Side-chain substitutions in a minibinder against a bacterial S23 ribosomal protein

The target, a bacterial S23 ribosomal protein, had the sequence: MAFKFERLEVWQLALNYVDLIYDLSAMLPHSEDYNLKSQIRRAATSISLNIAEGSIGLTDAEQRRFISIAIRSLVETIACLHLIHRRKYLEDLAILRQAYRDGETLFKRLKAFQNALDTSAIREDSPTYEYDEPSPF

The starting binder, 64 residues long, had the sequence: ESVETKITALAFARAEKMVLEHYDKYPDNGDFEELSEYIEKALPIQLPKARKIILKLEAENGGQ

Folding the sequences together gives this model.
Amino acid sequence: MAFKFERLEVWQLALNYVDLIYDLSAMLPHSEDYNLKSQIRRAATSISLNIAEGSIGLTDAEQRRFISIAIRSLVETIACLHLIHRRKYLEDLAILRQAYRDGETLFKRLKAFQNALDTSAIREDSPTYEYDEPSPF
Amino acid sequence: ESVETKITALAFARAEKMVLEHYDKYPDNGDFEELSEYIEKALPIQLPKARKIILKLEAENGGQ
Repeated sequence: MAFKFERLEVWQLALNYVDLIYDLSAMLPHSEDYNLKSQIRRAATSISLNIAEGSIGLTDAEQRRFISIAIRSLVETIACLHLIHRRKYLEDLAILRQAYRDGETLFKRLKAFQNALDTSAIREDSPTYEYDEPSPF
Repeated sequence: ESVETKITALAFARAEKMVLEHYDKYPDNGDFEELSEYIEKALPIQLPKARKIILKLEAENGGQ
């Protein structure tokens, strides 16, 4: 029987993002094996694990807390992408730009998911975020 | 390794910490563009600070 979190859109997006981060980080030089490479992979997997942990929780408040941790882990991966770009480790930026776009999509969806758990003041308007926000790359 | 490598590595670590501390302070208020701009600016802020720290440590250890 599939767990509840396996049906969540944010879980599917997170798995795809983790896969992309693993592919991207495999391109880093060996000098980063125990620095940027291990750091971005740990942060990325933490995203999916916290989505799953929150889905198992008993209350919306507990789930919201785990989603906050997942978003923080995502922020860490985005900071790592900026550092990877600044180091010029990747000659072809295509995978880096894709990871950045997927990271932005996941960020917006996790924020929307988290806001839906708050029953006191949920806005019904279109999201304030843009899928095509300017990329620094 | 080289002094410049040490400076860069410390600046990266400090920039990441700065970004996470900023996010922790404003977890639900910023949009992605604001977050992205803050991340991009963190390294230039941390480079001179990291340089000061590393140069002090190298002077104390008699680095050549």

The site was largely helical. Its hydrophobic residues, including target I71, V75, I78, A79, L83 and F107, lay among polar ones such as Q39, R72, E76, H82, R86, R87 and K111. The binder met this surface with its first two helices and the loop between them. All structures and outcomes described here were computed, and they remain plausible predictions that no measurement has checked. Each mutant was made from, and compared with, the best design so far, called the parent.

The Y23N mutant was predicted to underperform the parent in binding by a wide margin. In the parent, Y23 on the binder's first helix lay against target I71, R72 and V75. With asparagine there, the binder could not be placed on the target reliably. A short, polar amide probably could not cover the nonpolar surface that the aromatic ring had shielded.

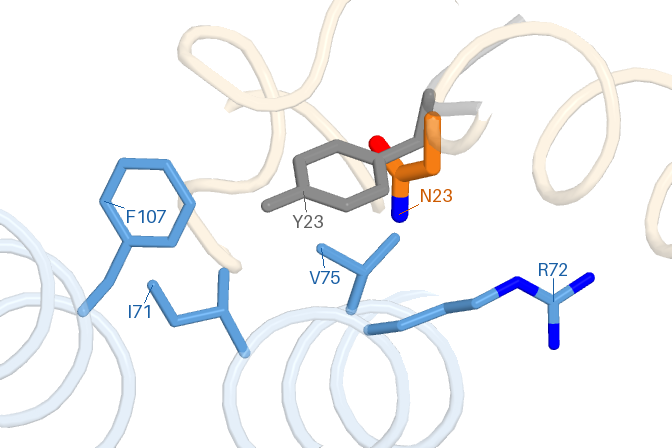
Y23N is overlaid on the parent's pose, with the old side chain in gray, the new one in orange and target I71, R72, V75 and F107 in blue. Dashes in these pictures mark polar contacts in a single prediction; only those that persist from model to model count as bonds in the text.

The binder with F32Y was expected to bind far less avidly than the parent. F32, on the second helix, had nestled among target I78, Y100, E104 and F107, whereas the mutant had no well-defined binding mode. Tyrosine adds only a hydroxyl, which suggests that this pocket lacked either the room or a hydrogen-bonding partner for it.

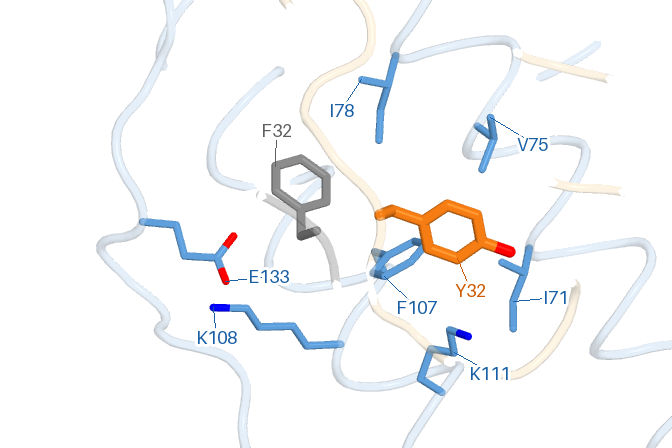
F32Y is overlaid on the parent's pose, among target residues including I78, F107 and K111.

The paired substitutions F12R and I39T were computed to be strongly destabilizing for binding. Binder F12, on the first helix, had touched target L83 and R87, while I39, on the second, had touched I78, A79 and H82. No dependable complex emerged for the mutant. Arginine may have been repelled by target R87, and threonine may have filled the space less well than isoleucine, but the two effects could not be separated.

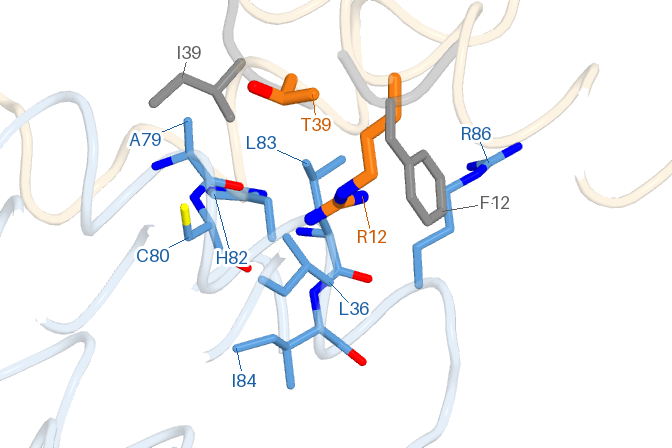
F12R and I39T are overlaid on the parent's pose, near target residues including L36, A79, H82 and L83.

For A9I, the prediction was much worse binding. Binder A9, on the first helix, had no consistent contact with the target, and the mutant's placement was uncertain, so the contacts did not explain the result. One possibility is that the bulkier, branched isoleucine disturbed the binder's own packing.

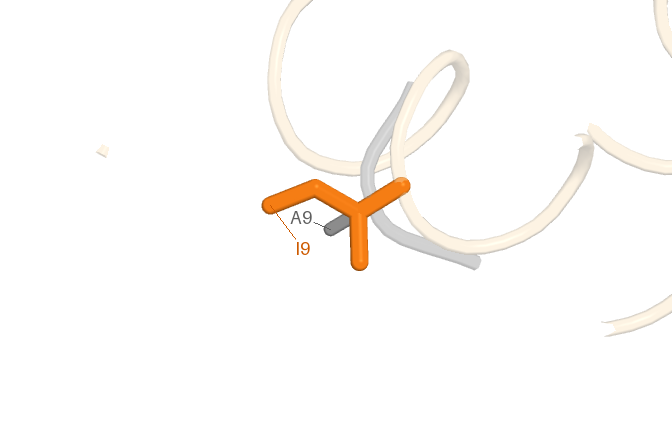
A9I is overlaid on the parent's pose, with no target residue close enough to be drawn.

The mutant carrying L35F and E40L was predicted to bind less tightly than the parent. On the binder's second helix, L35 had rested on target V75 and F107, and E40 on target H82. The mutant's contacts could not be assigned with confidence. Phenylalanine might have crowded a space suited to leucine, or the loss of glutamate might have removed a useful polar partner for the histidine. Neither substitution was tested alone.

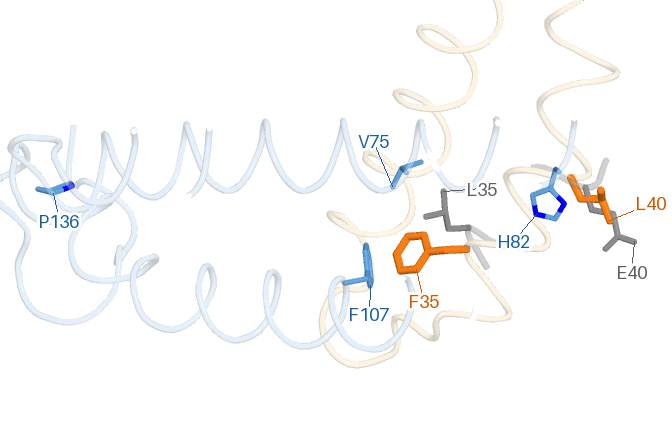
L35F and E40L are shown with target V75, H82, F107 and P136.

In modelled binding, L43D fell far short of the parent. L43, on the binder's second helix, had leaned against target R86, and the mutant found no convincing position on the target. Although aspartate might seem a natural partner for arginine, an arginine side chain also offers a hydrocarbon stem for packing. Leucine probably used that surface in a way the short carboxylate could not.

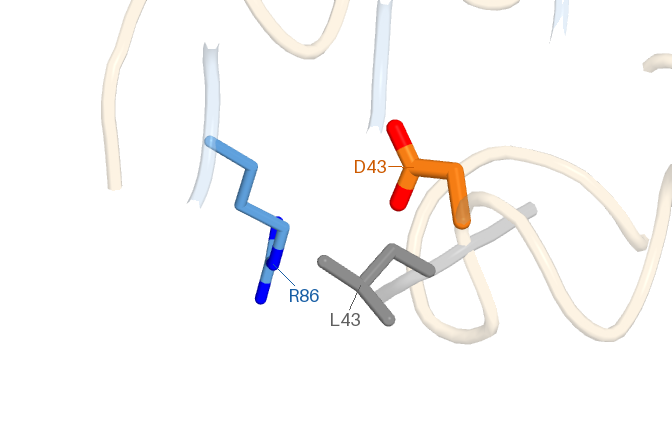
L43D is shown beside target R86.

The binder with P27G and G30M, both in the connecting loop, was expected to bind far more avidly, and it became the new parent. G27 kept the backbone hydrogen bond that proline had made to target K111, and M30, like the glycine before it, only grazed target F107 and K111. Elsewhere, binder Y23 exchanged its contact with target R72 for one with F107. These modest changes did not readily explain so large a gain. Because proline restricts a backbone and glycine frees it, the loop may have settled more comfortably, but the credit belonged to the pair.

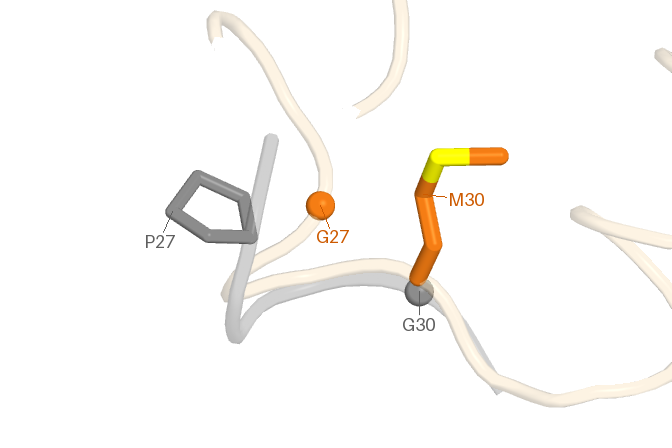
P27G and G30M are shown, with no target residue close enough to be drawn.

On this new parent, F32N was predicted to be strongly destabilizing for binding. The binder lost the ring that had lain against target I78, Y100, E104 and F107, and no reliable bound arrangement remained. Asparagine was probably both too small for the pocket and too polar to be buried there cheaply.

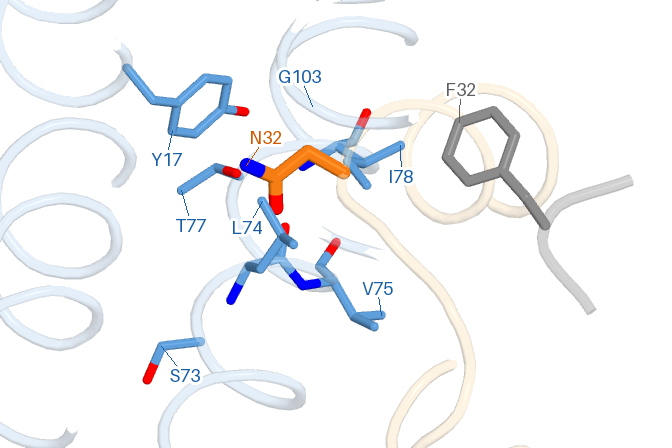
F32N is overlaid on the parent's pose, with target residues including V75, I78 and G103.

The forecast for F32L was much worse binding. Leucine still reached target E104 and F107 but no longer touched I78 or Y100. Binder Y23 also lost its contact with target F107, although binder E40 gained a hydrogen bond to H82. Taken with the tyrosine and asparagine mutants, this suggested that the pocket needed the size and flat shape of phenylalanine as well as its nonpolar character.

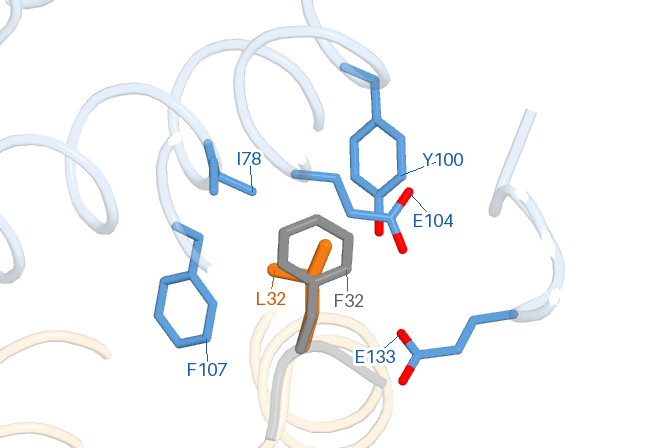
F32L is shown with target I78, Y100, E104, F107 and E133.

The V19I mutant was predicted to bind about as tightly as the parent. V19, on the binder's first helix, had only brushed target V75, and isoleucine made similarly faint contact with V75 and A79. The extra carbon apparently buried too little surface to matter, and valine was retained.

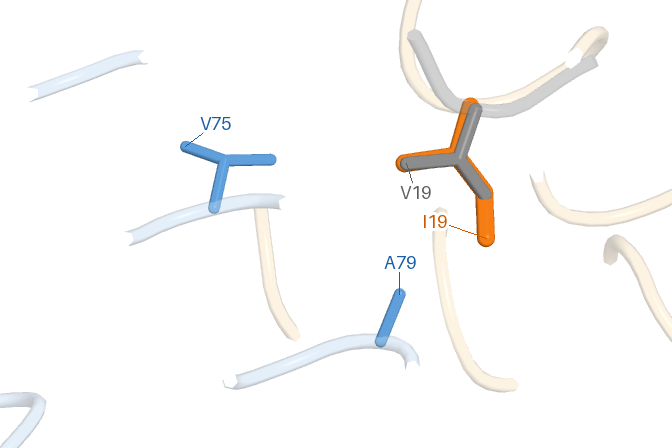
V19I is shown with target V75 and A79.

The E16L mutant outperformed the parent in predicted binding and was carried forward. E16, on the binder's first helix, had formed a hydrogen bond to target Q39, but it had also lain against target E76, bringing two negative charges together. Leucine gave up the hydrogen bond and packed against both residues. Relief of the repulsion probably outweighed that loss, a reminder that a hydrogen bond must be judged together with the charges around it.

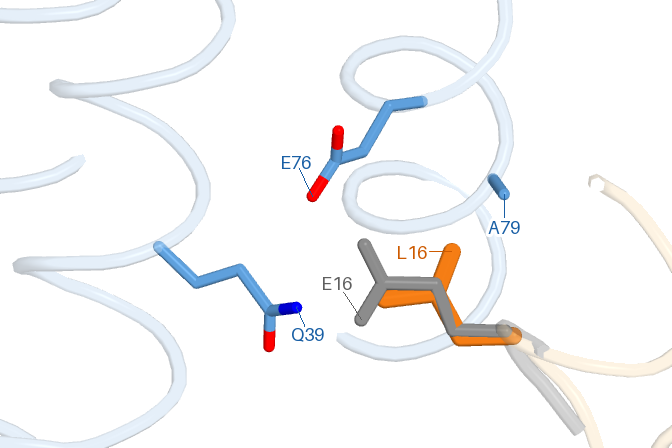
E16L is shown with target Q39, E76 and A79.

The binder with P44D was expected to bind more avidly, and it became the parent in turn. P44, on the second helix, had made no lasting contact with the target, whereas aspartate formed a salt bridge with target R86. Removing a proline may also have made the helix more regular. The first helix's contacts changed too: binder E4 gained a salt bridge to target R87, and T8 gained packing against L36 and L83, while binder F12, L20 and D24 lost packing against target R87, E76 and R72, respectively. Unlike L43D, this substitution offered R86 a charge while leaving the neighboring leucine in place.

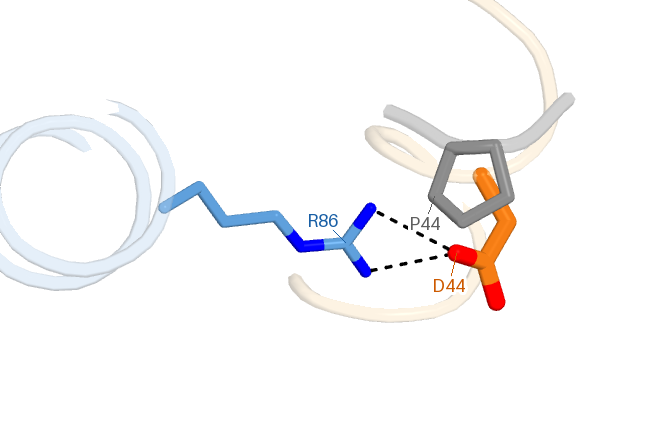
P44D is shown beside target R86.

The substitution I39Y was computed to destabilize binding severely. Tyrosine kept isoleucine's contacts with target A79 and H82 but lost I78. Binder L43 and L47 both came away from target L83, and binder T8 from target L36, although F32 gained a contact with target G103. The large ring probably fitted poorly and pushed nearby parts of the interface apart.

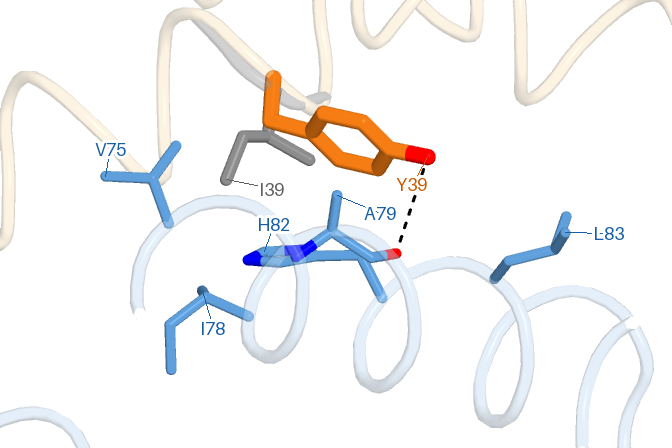
I39Y is shown with target V75, I78, A79, H82 and L83.

For D31T, the prediction was essentially no change in binding. Aspartate and threonine at this position in the binder's loop each made only glancing contact with target F107, so neither seemed to contribute much. The parent kept D31.

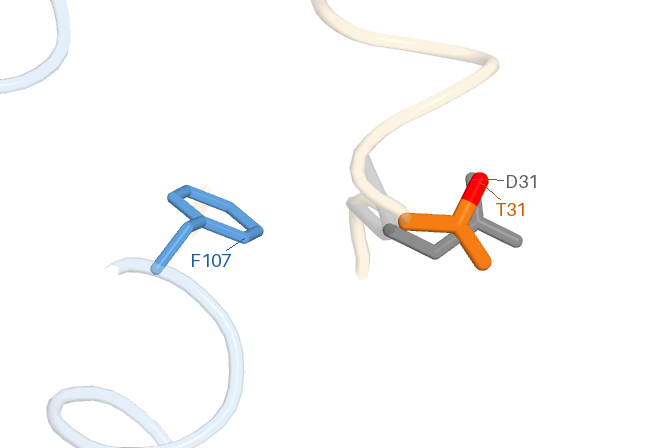
D31T is shown beside target F107.

The S36N mutant was modelled as binding about as tightly as the parent. Serine, on the binder's second helix, had formed a hydrogen bond to target Y100, while asparagine bonded to and rested against target H82. Binder F32 meanwhile traded its contact with target Y100 for one with G103. The gains and losses appeared to cancel, and serine stayed.

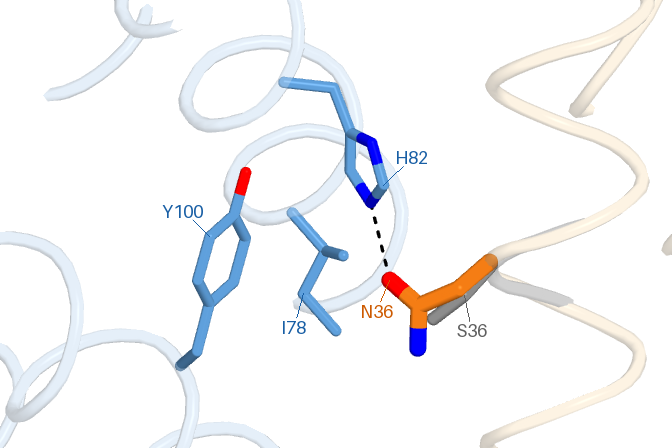
S36N is shown with target I78, H82 and Y100.

With A13S and M30L together, predicted binding paralleled that of the parent. Position 13, on the binder's first helix, had no persistent target contact with either side chain, and L30 in the loop skimmed target F107 and K111 much as methionine had. A salt bridge appeared between binder D28 and target R64 but brought no evident net benefit. Neither substitution was kept.

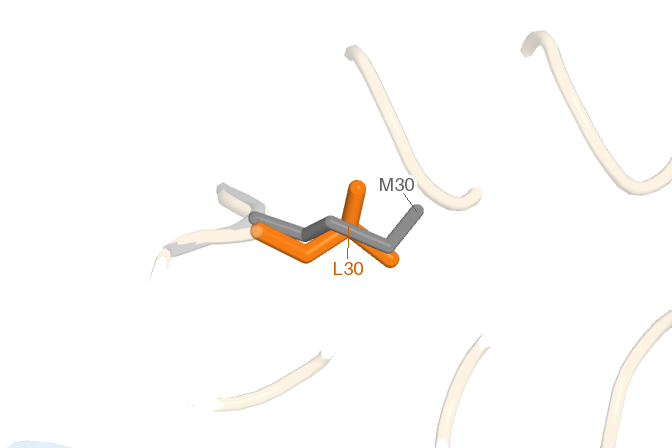
M30L is shown, with no target residue close enough to be drawn.

The best design of the series therefore carried E16L, P27G, G30M and P44D. It was predicted to bind far better than the starting binder, and its interface was modelled with confidence.

Its sequence was: ESVETKITALAFARALKMVLEHYDKYGDNMDFEELSEYIEKALDIQLPKARKIILKLEAENGGQ

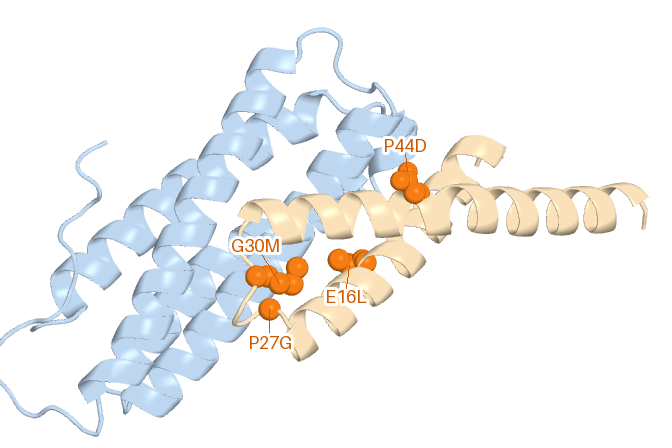
The whole final complex is shown with the target in pale blue, the binder in pale orange and the side chains that differ from the start as orange spheres.

Overall, the predictions favored a closely fitted hydrophobic core. On the binder, this meant phenylalanine at position 32 against target I78, Y100 and F107, isoleucine at 39 against I78, A79 and H82, tyrosine at 23 against I71, V75 and F107, and leucine at 43 against H82, L83 and R86. Binder F12 and L35 also belonged to this core, although each was changed only as part of a pair. Around the core, the predictions favored an uncharged leucine at 16 beside target E76, aspartate at 44 facing target R86, and a loop combining G27 with M30. Binder positions 19, 31 and 36 tolerated the substitutions tried, as did 13 and 30 when changed together.

The same predictions argued against small polar side chains at binder positions 23, 32 and 43, against even tyrosine or leucine at 32, and against the added bulk of tyrosine at 39 or isoleucine at 9. Negative charge was favored where it could reach a target arginine without replacing a packed hydrophobic residue, and disfavored next to target E76.